How can a helix grip a surface that mixes greasy side chains, exposed backbone and charges of both signs? That is the problem posed by this site on a bacterial lipoyl-binding domain-containing protein.

Target: MAEFTVVLPQYGMGMQDGEIVKWLKGPGDRVAEGENLVEVEAAKTTVEVPSPVSGTVLRIIAEEGETVDVRAPIMVIETE

Starting minibinder: SEEEREEKIELLLRAMRRLTRRIERMIRRLEEGEGEEDEELKAIFTNLRFRLDNILAYVEANPDVDVDQVEKRFGRKLDAFEEALRRYLRRRQ

The two are predicted to dock like this:
């Protein structure tokens, strides 16, 4: 098993950061690849960030209300 | 060999970046469309792009990554892209 650090993806040209609006998953939750993890707001648009891998959420790095940079870590998933 | 492994990683990174650009083009085309199916396809492509971007970030940050696992993960995204593209093309017939 290995730890996969999920980052905030770039979702628009020129976008540098996004605000964590709402976590949809938390520590201990099982997640499937493609399943949405978090709602993020940028440029007045809310987008959902999916899990890139299947596994179990280990910890949340970025808190609700926090503004994070593109490519900054937001969550850690334990995967095979 | 280590040289062979590094070459394979570089090829995978290039392939993933190329797929990212293809996905971005599909999203732009779908932004010009209307209707519920075009919105669903746009969501599918957007989801794929985000997942692929995370795999790219992971590979770029981890020089000791399992090459075979990365290739498998990329292959699934490529398969999903091709399925979504076929769906898009059928709609345009």
């Amino acid at each position: 098993m290995a730890e996969f650090t999920v980052v905030l993806p770039q979702y628009g040209m020129g976008m540098q950061d996004g605000e964590i609006v709402k976590w949809l998953k938390g520590p201990g939750d099982r997640v499937a690849e493609g399943e949405n993890l978090v709602e993020v707001e940028a440029a007045k648009t809310t987008v959902e960030v999916p899990s890139p891998v299947s596994g179990t959420v280990l910890r949340i790095i970025a808190e609700e209300g926090e503004t994070v940079d593109v490519r900054a870590p937001i969550m850690v998933i334990e995967t095979e | 060999s280590e040289e062979e492994r590094e070459e394979k990683i570089e090829l995978l990174l290039r392939a993933m970046r190329r797929l990212t650009r293809r996905i971005e083009r599909m999203i732009r085309r779908l932004e010009e469309g209307e209707g519920e199916e075009d919105e669903e396809l746009k969501a599918i492509f957007t989801n794929l792009r985000f997942r692929l971007d995370n795999i790219l970030a992971y590979v770029e940050a981890n020089p000791d990554v399992d090459v075979d696992q990365v290739e498998k993960r990329f292959g699934r995204k490529l398969d999903a892209f091709e399925e979504a593209l076929r769906r898009y093309l059928r709609r345009r017939q």

The binder's second helix crosses the site, while its third lies near target Glu33 and Val53. Residues belong to the binder unless marked as the target's. Each round modifies the baseline, the best design so far. All structures and binding effects here are computed predictions, not laboratory measurements.

## Round 1

Arg51 pairs with target Glu33, Asn54 hydrogen-bonds to the target Val7 backbone, and Ala57 touches target Arg71. What happens with lysine in place of Arg51, glutamate in place of Asn54 and leucine in place of Ala57?

Result: Predicted affinity falls sharply, with no reliable placement of the binder. Glutamate cannot donate hydrogen bonds as asparagine does, which may contribute.

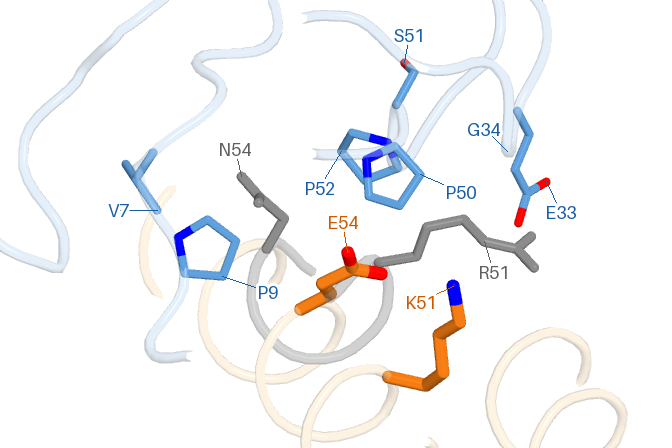
Glutamate in place of Asn54 and lysine in place of Arg51 near target Val7 and Glu33, with old side chains gray, new ones orange and target residues blue. Here and below, any dashes link polar atoms that lie close in one sampled model; some don't hold up in repeat predictions, and the text doesn't count them.

## Round 2

Phe50 nestles against target Pro9, Tyr11 and Pro50; first-helix Ile27 makes no steady contact. What about valine in place of Ile27, alanine in place of Phe50 and threonine in place of Ala57?

Result: Predicted binding is greatly reduced. Aromatic rings stack well against prolines, and alanine probably leaves that patch uncovered.

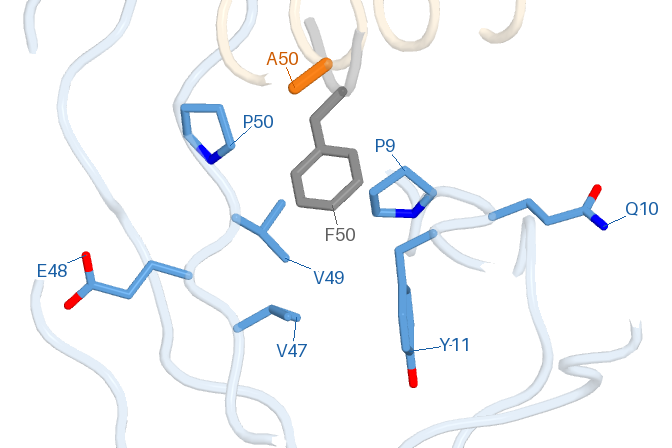
Alanine in place of Phe50, overlaid on the baseline pose near target Pro9, Tyr11 and Pro50.

## Round 3

Arg49 hydrogen-bonds to the target Gln10 backbone, and Tyr58 meets target Phe4. What follows from isoleucine in place of Arg49 and alanine in place of both Phe50 and Tyr58?

Result: The combination is predicted to destabilize the complex severely, plausibly because two rings and a hydrogen-bond donor disappear together.

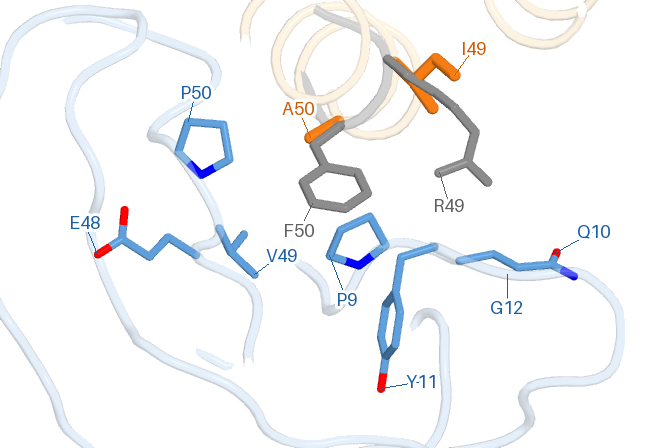
Alanine in place of Phe50 and isoleucine in place of Arg49, overlaid near target Gln10 and Tyr11.

## Round 4

Unlike Ala57, neither Thr46 nor third-helix Glu82 steadily touches the target. What about glutamine in place of Thr46, threonine in place of Ala57 and arginine in place of Glu82?

Result: Predicted affinity decreases steeply. The contacts do not explain why.

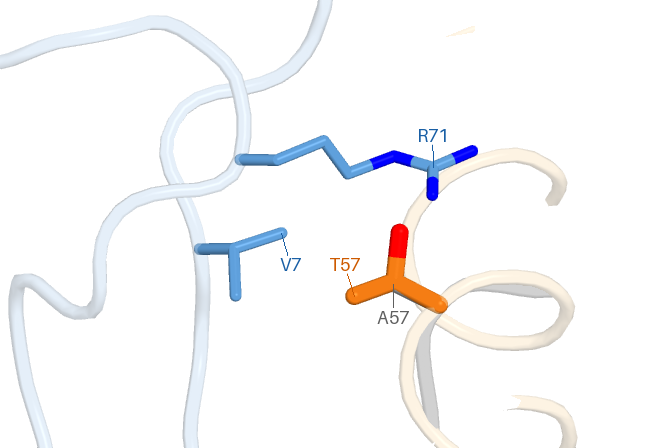
Threonine in place of Ala57, overlaid near target Val7 and Arg71.

## Round 5

Arg73 rests on target Val53, while Thr46 and Ala61 lack steady partners. What comes of glutamine in place of Thr46, arginine in place of Ala61 and leucine in place of Arg73?

Result: Predicted binding is essentially unchanged, so the baseline stays. Gln46 reaches target Tyr11, Leu73 keeps target Val53, and Arg61 grazes target Val7, Arg71 and Pro73. Asp53 and Ile55 lose their contacts, perhaps offsetting the gains.

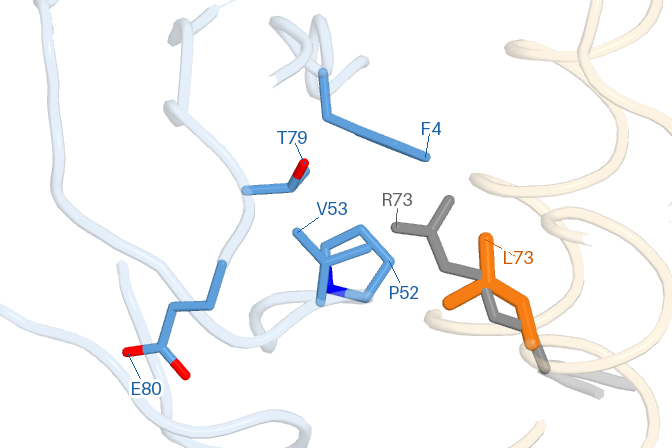
Leucine in place of Arg73 near target Val53.

## Round 6

Asn54 fits against target Phe4, Val6 and Pro52, Ile55 touches target Phe4, and Arg76 pairs with target Glu33. How do histidine in place of Asn54, valine in place of Ile55 and glutamine in place of Arg76 fare?

Result: Predicted affinity falls markedly. Histidine may crowd a snug position, while glutamine gives up a salt bridge.

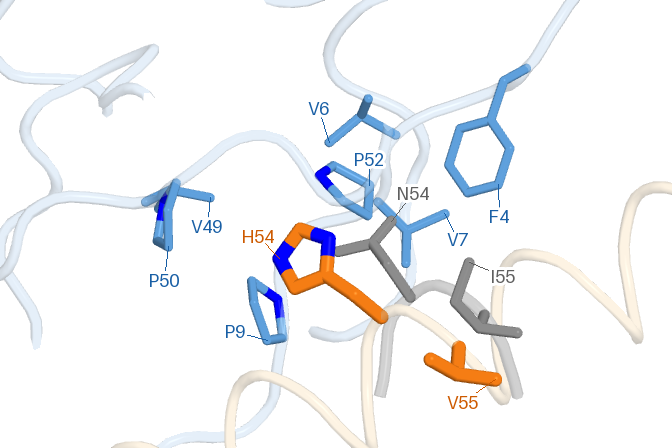
Histidine in place of Asn54 and valine in place of Ile55 near target Phe4 and Val6.

## Round 7

Ala57 and Glu60 both meet target Arg71; Lys77 pairs with target Glu33. What about serine in place of Ala57, phenylalanine in place of Glu60 and glutamine in place of Lys77?

Result: Predicted binding is strongly reduced, possibly because charge pairing suffers on both sides of the site.

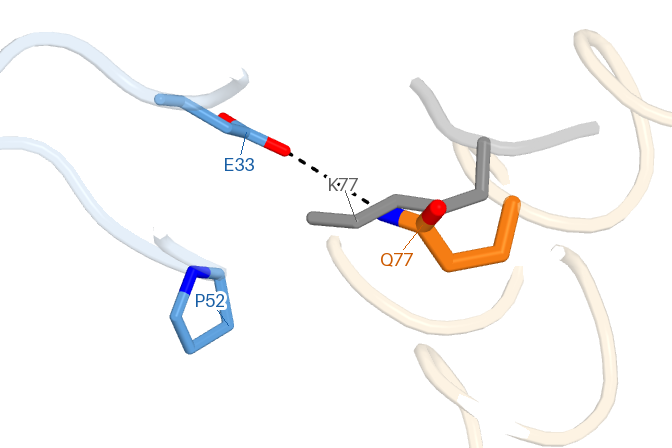
Glutamine in place of Lys77 near target Glu33.

## Round 8

Asn47 and Arg49 hydrogen-bond to the backbone of target Gly34 and Gln10, respectively; Tyr58 contacts target Phe4. What happens with glutamine in place of Asn47, valine in place of Arg49 and tryptophan in place of Tyr58?

Result: A large decrease in affinity is predicted. Backbone hydrogen bonds need precise reach, so glutamine may overshoot, and valine's side chain cannot form them.

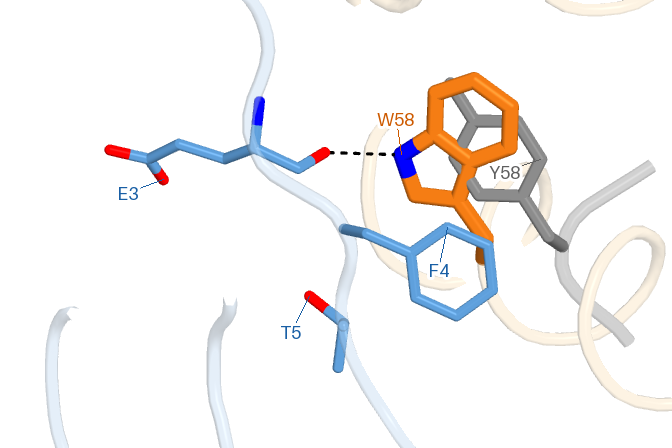
Tryptophan in place of Tyr58 near target Glu3 and Phe4.

## Round 9

Leu56 brushes target Arg71 beside Ala57, and Lys77 faces target Glu33. What about lysine in place of Leu56 and arginine in place of both Ala57 and Lys77?

Result: These replacements are predicted to destabilize the complex greatly. New positive charges at 56 and 57 may repel target Arg71.

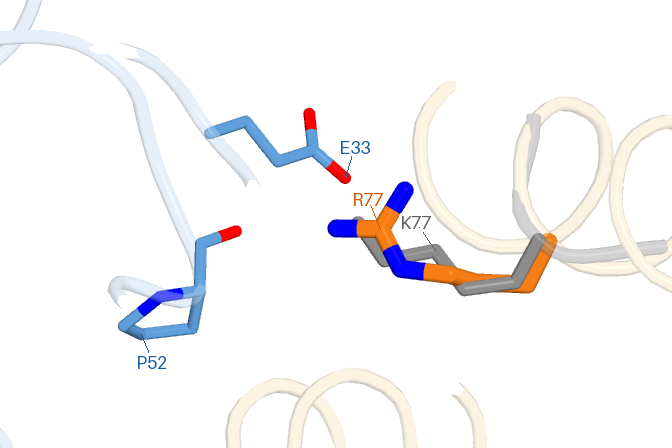
Arginine in place of Lys77, overlaid near target Glu33.

## Round 10

Asp53 contacts target Pro9 and Arg71, between the patches covered by Phe50 and Tyr58. How do lysine in place of Phe50, tryptophan in place of Asp53 and arginine in place of Tyr58 fare?

Result: Predicted affinity falls far below the baseline. Flexible, charged side chains are probably poor substitutes for rings on these nonpolar surfaces.

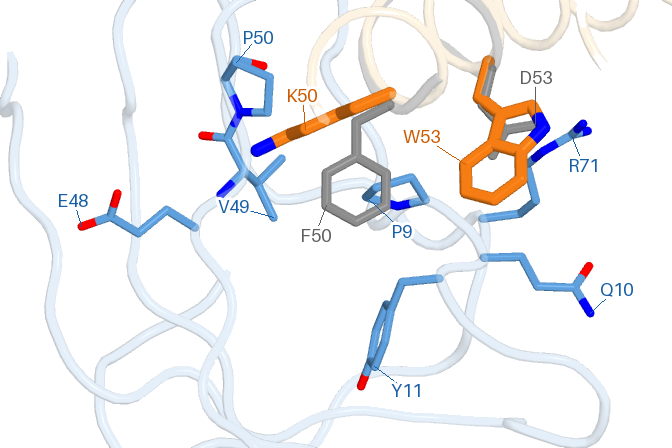
Lysine in place of Phe50 and tryptophan in place of Asp53, overlaid near target Pro9, Tyr11 and Arg71.

## Round 11

First-helix Glu24 has no steady target partner; Leu56 and Ala57 border target Arg71. What comes of glutamine in place of Glu24, isoleucine in place of Leu56 and threonine in place of Ala57?

Result: Predicted binding is improved, and all three enter the baseline. Thr57 settles against target Val7, Gln24 and Ile56 make no lasting contact, and Asp53 lets go of target Pro9 and Arg71. Threonine's methyl group may suit valine, but Thr57 also appears in rounds 2 and 4, so any benefit seems to depend on its companions.

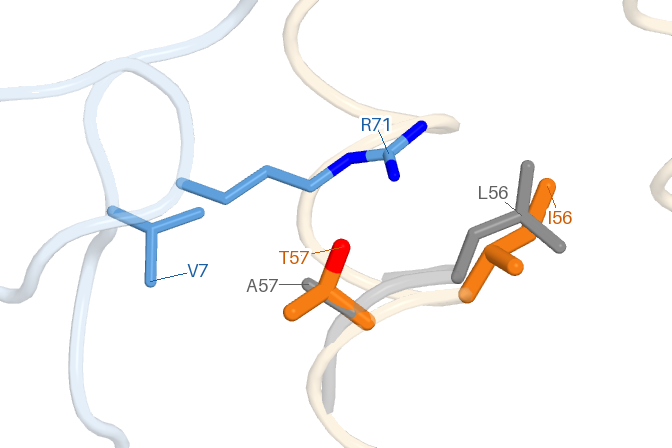
Threonine in place of Ala57 and isoleucine in place of Leu56 near target Val7 and Arg71.

## Round 12

In this baseline, Asn47 meets target Gly34 and Pro50, Thr57 touches target Val7, and Arg73 contacts target Val53 and Thr79. What about tryptophan in place of Asn47, leucine in place of Thr57 and tyrosine in place of Arg73?

Result: Predicted affinity decreases sharply. Extra bulk at 47 and 57 could hold the helix off the surface.

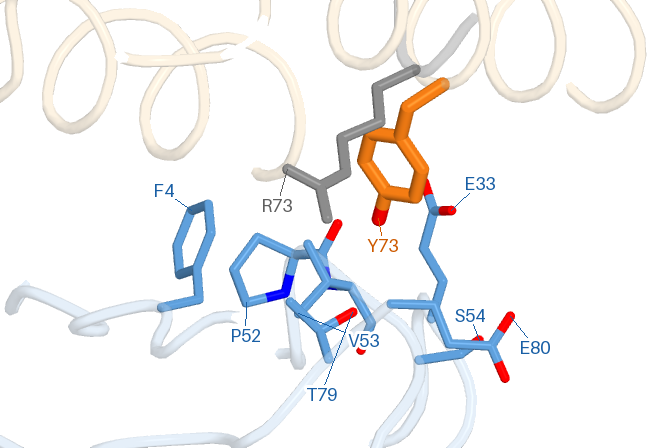
Tyrosine in place of Arg73, overlaid near target Val53 and Thr79.

## Round 13

Besides its salt bridge, Arg51 lies along target Gly34, Pro50, Ser51 and Pro52; Ile55 and Tyr58 share target Phe4. What follows from histidine in place of Arg51, alanine in place of Ile55 and phenylalanine in place of Tyr58?

Result: Predicted binding is much reduced. Shorter and mostly neutral, histidine probably cannot match arginine, though the other replacements may matter too.

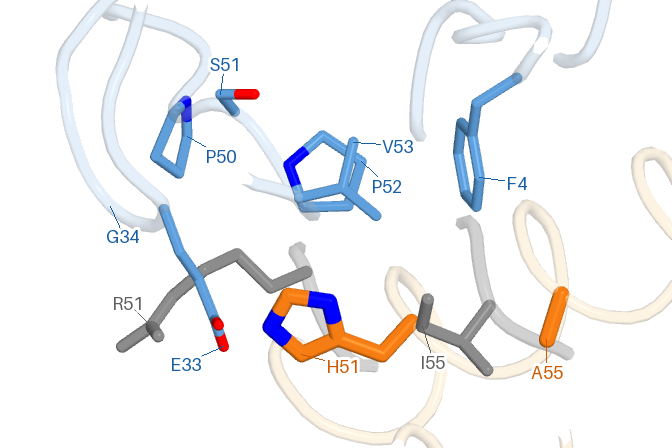
Histidine in place of Arg51 and alanine in place of Ile55 near target Glu33 and Phe4.

## Round 14

Asn47, Arg49 and Asn54 all hydrogen-bond to target backbone. What happens with aspartate in place of both Asn47 and Arg49, and histidine in place of Asn54?

Result: Predicted affinity falls steeply. Aspartate offers backbone carbonyls no hydrogen, a likely part of the cost.

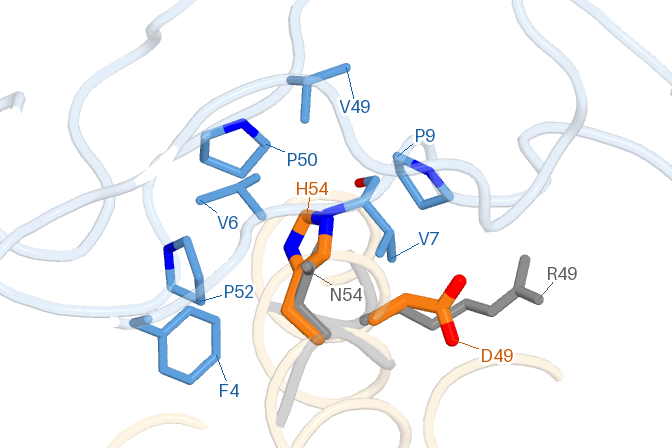
Histidine in place of Asn54 and aspartate in place of Arg49, overlaid near target Val7 and Pro9.

## Round 15

Phe50 covers the target's proline patch, Thr57 meets target Val7, and Arg73 meets target Val53. How do glutamate in place of Phe50, isoleucine in place of Thr57 and lysine in place of Arg73 fare?

Result: The set is predicted to destabilize the complex heavily, like every variant lacking Phe50. Burying a carboxylate against prolines is probably costly.

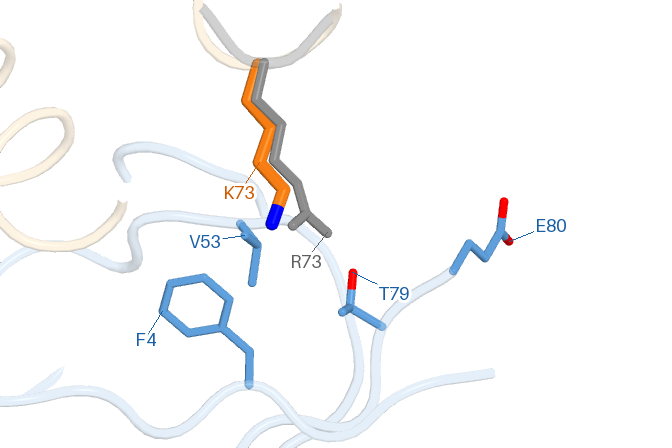
Lysine in place of Arg73, overlaid near target Val53 and Thr79.

## Round 16

Thr46 now skims target Tyr11, Ala61 has no steady partner, and Arg73 contacts target Val53 and Thr79. What do glutamine in place of Thr46, arginine in place of Ala61 and leucine in place of Arg73 do on this baseline?

Result: Predicted affinity rises, and all three are kept. Gln46 rests against target Tyr11, and Leu73 against target Val53. Arg61 hydrogen-bonds to the target Arg71 backbone despite their like charges, and Tyr58 gains a bond to the target Glu3 backbone. Ile55 loses target Phe4, and Gln69 its bond to target Glu80. The same replacements are neutral in round 5, so those from round 11 may seat the helix to exploit them.

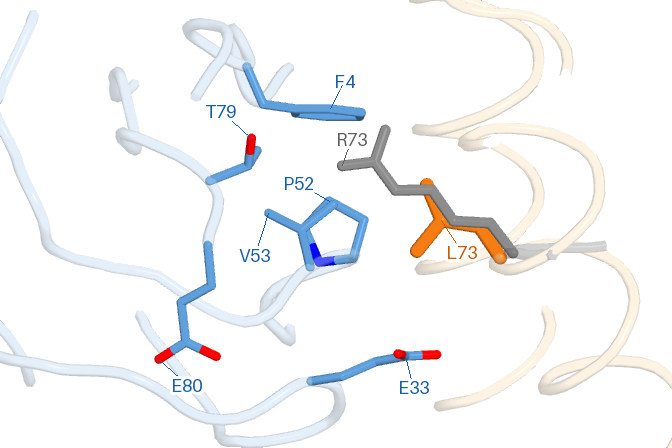
Leucine in place of Arg73 near target Val53 and Thr79.

## What the target wants

The best design overall combines rounds 11 and 16: SEEEREEKIELLLRAMRRLTRRIQRMIRRLEEGEGEEDEELKAIFQNLRFRLDNIITYVERNPDVDVDQVEKLFGRKLDAFEEALRRYLRRRQ

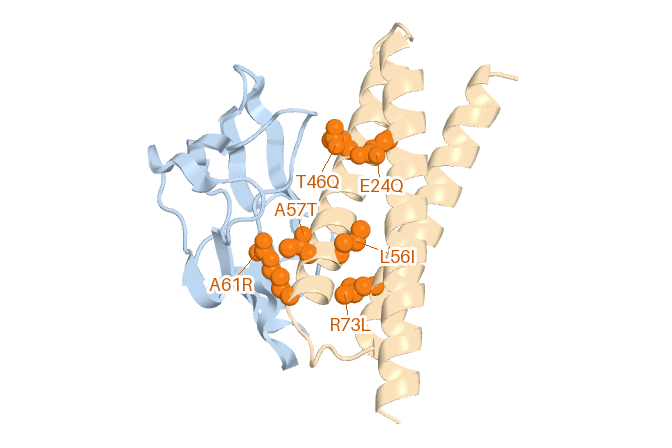
The final complex, with the target pale blue, the binder pale orange and side chains that differ from the start as orange spheres.

Replacements always come in groups here, so individual roles are inferred. The predictions favor a second helix with rings at 50 and 58, covering the target's Pro9, Tyr11 and Pro50 patch and its Phe4. They also favor Asn47, Arg49 and Asn54 for hydrogen bonds to target backbone.

Around that core, the favored design surrounds target Glu33 with positive side chains at 51, 76 and 77, and pairs Glu60 with target Arg71. Compact Thr57, along with Gln46, Arg61 and Leu73, suits the site in combination, while the contacts of Asp53 and Ile55 appear dispensable.

The predictions disfavor sets that remove the rings, disturb the backbone bonds or the charge pairs just named, or put large side chains at 54 or 57.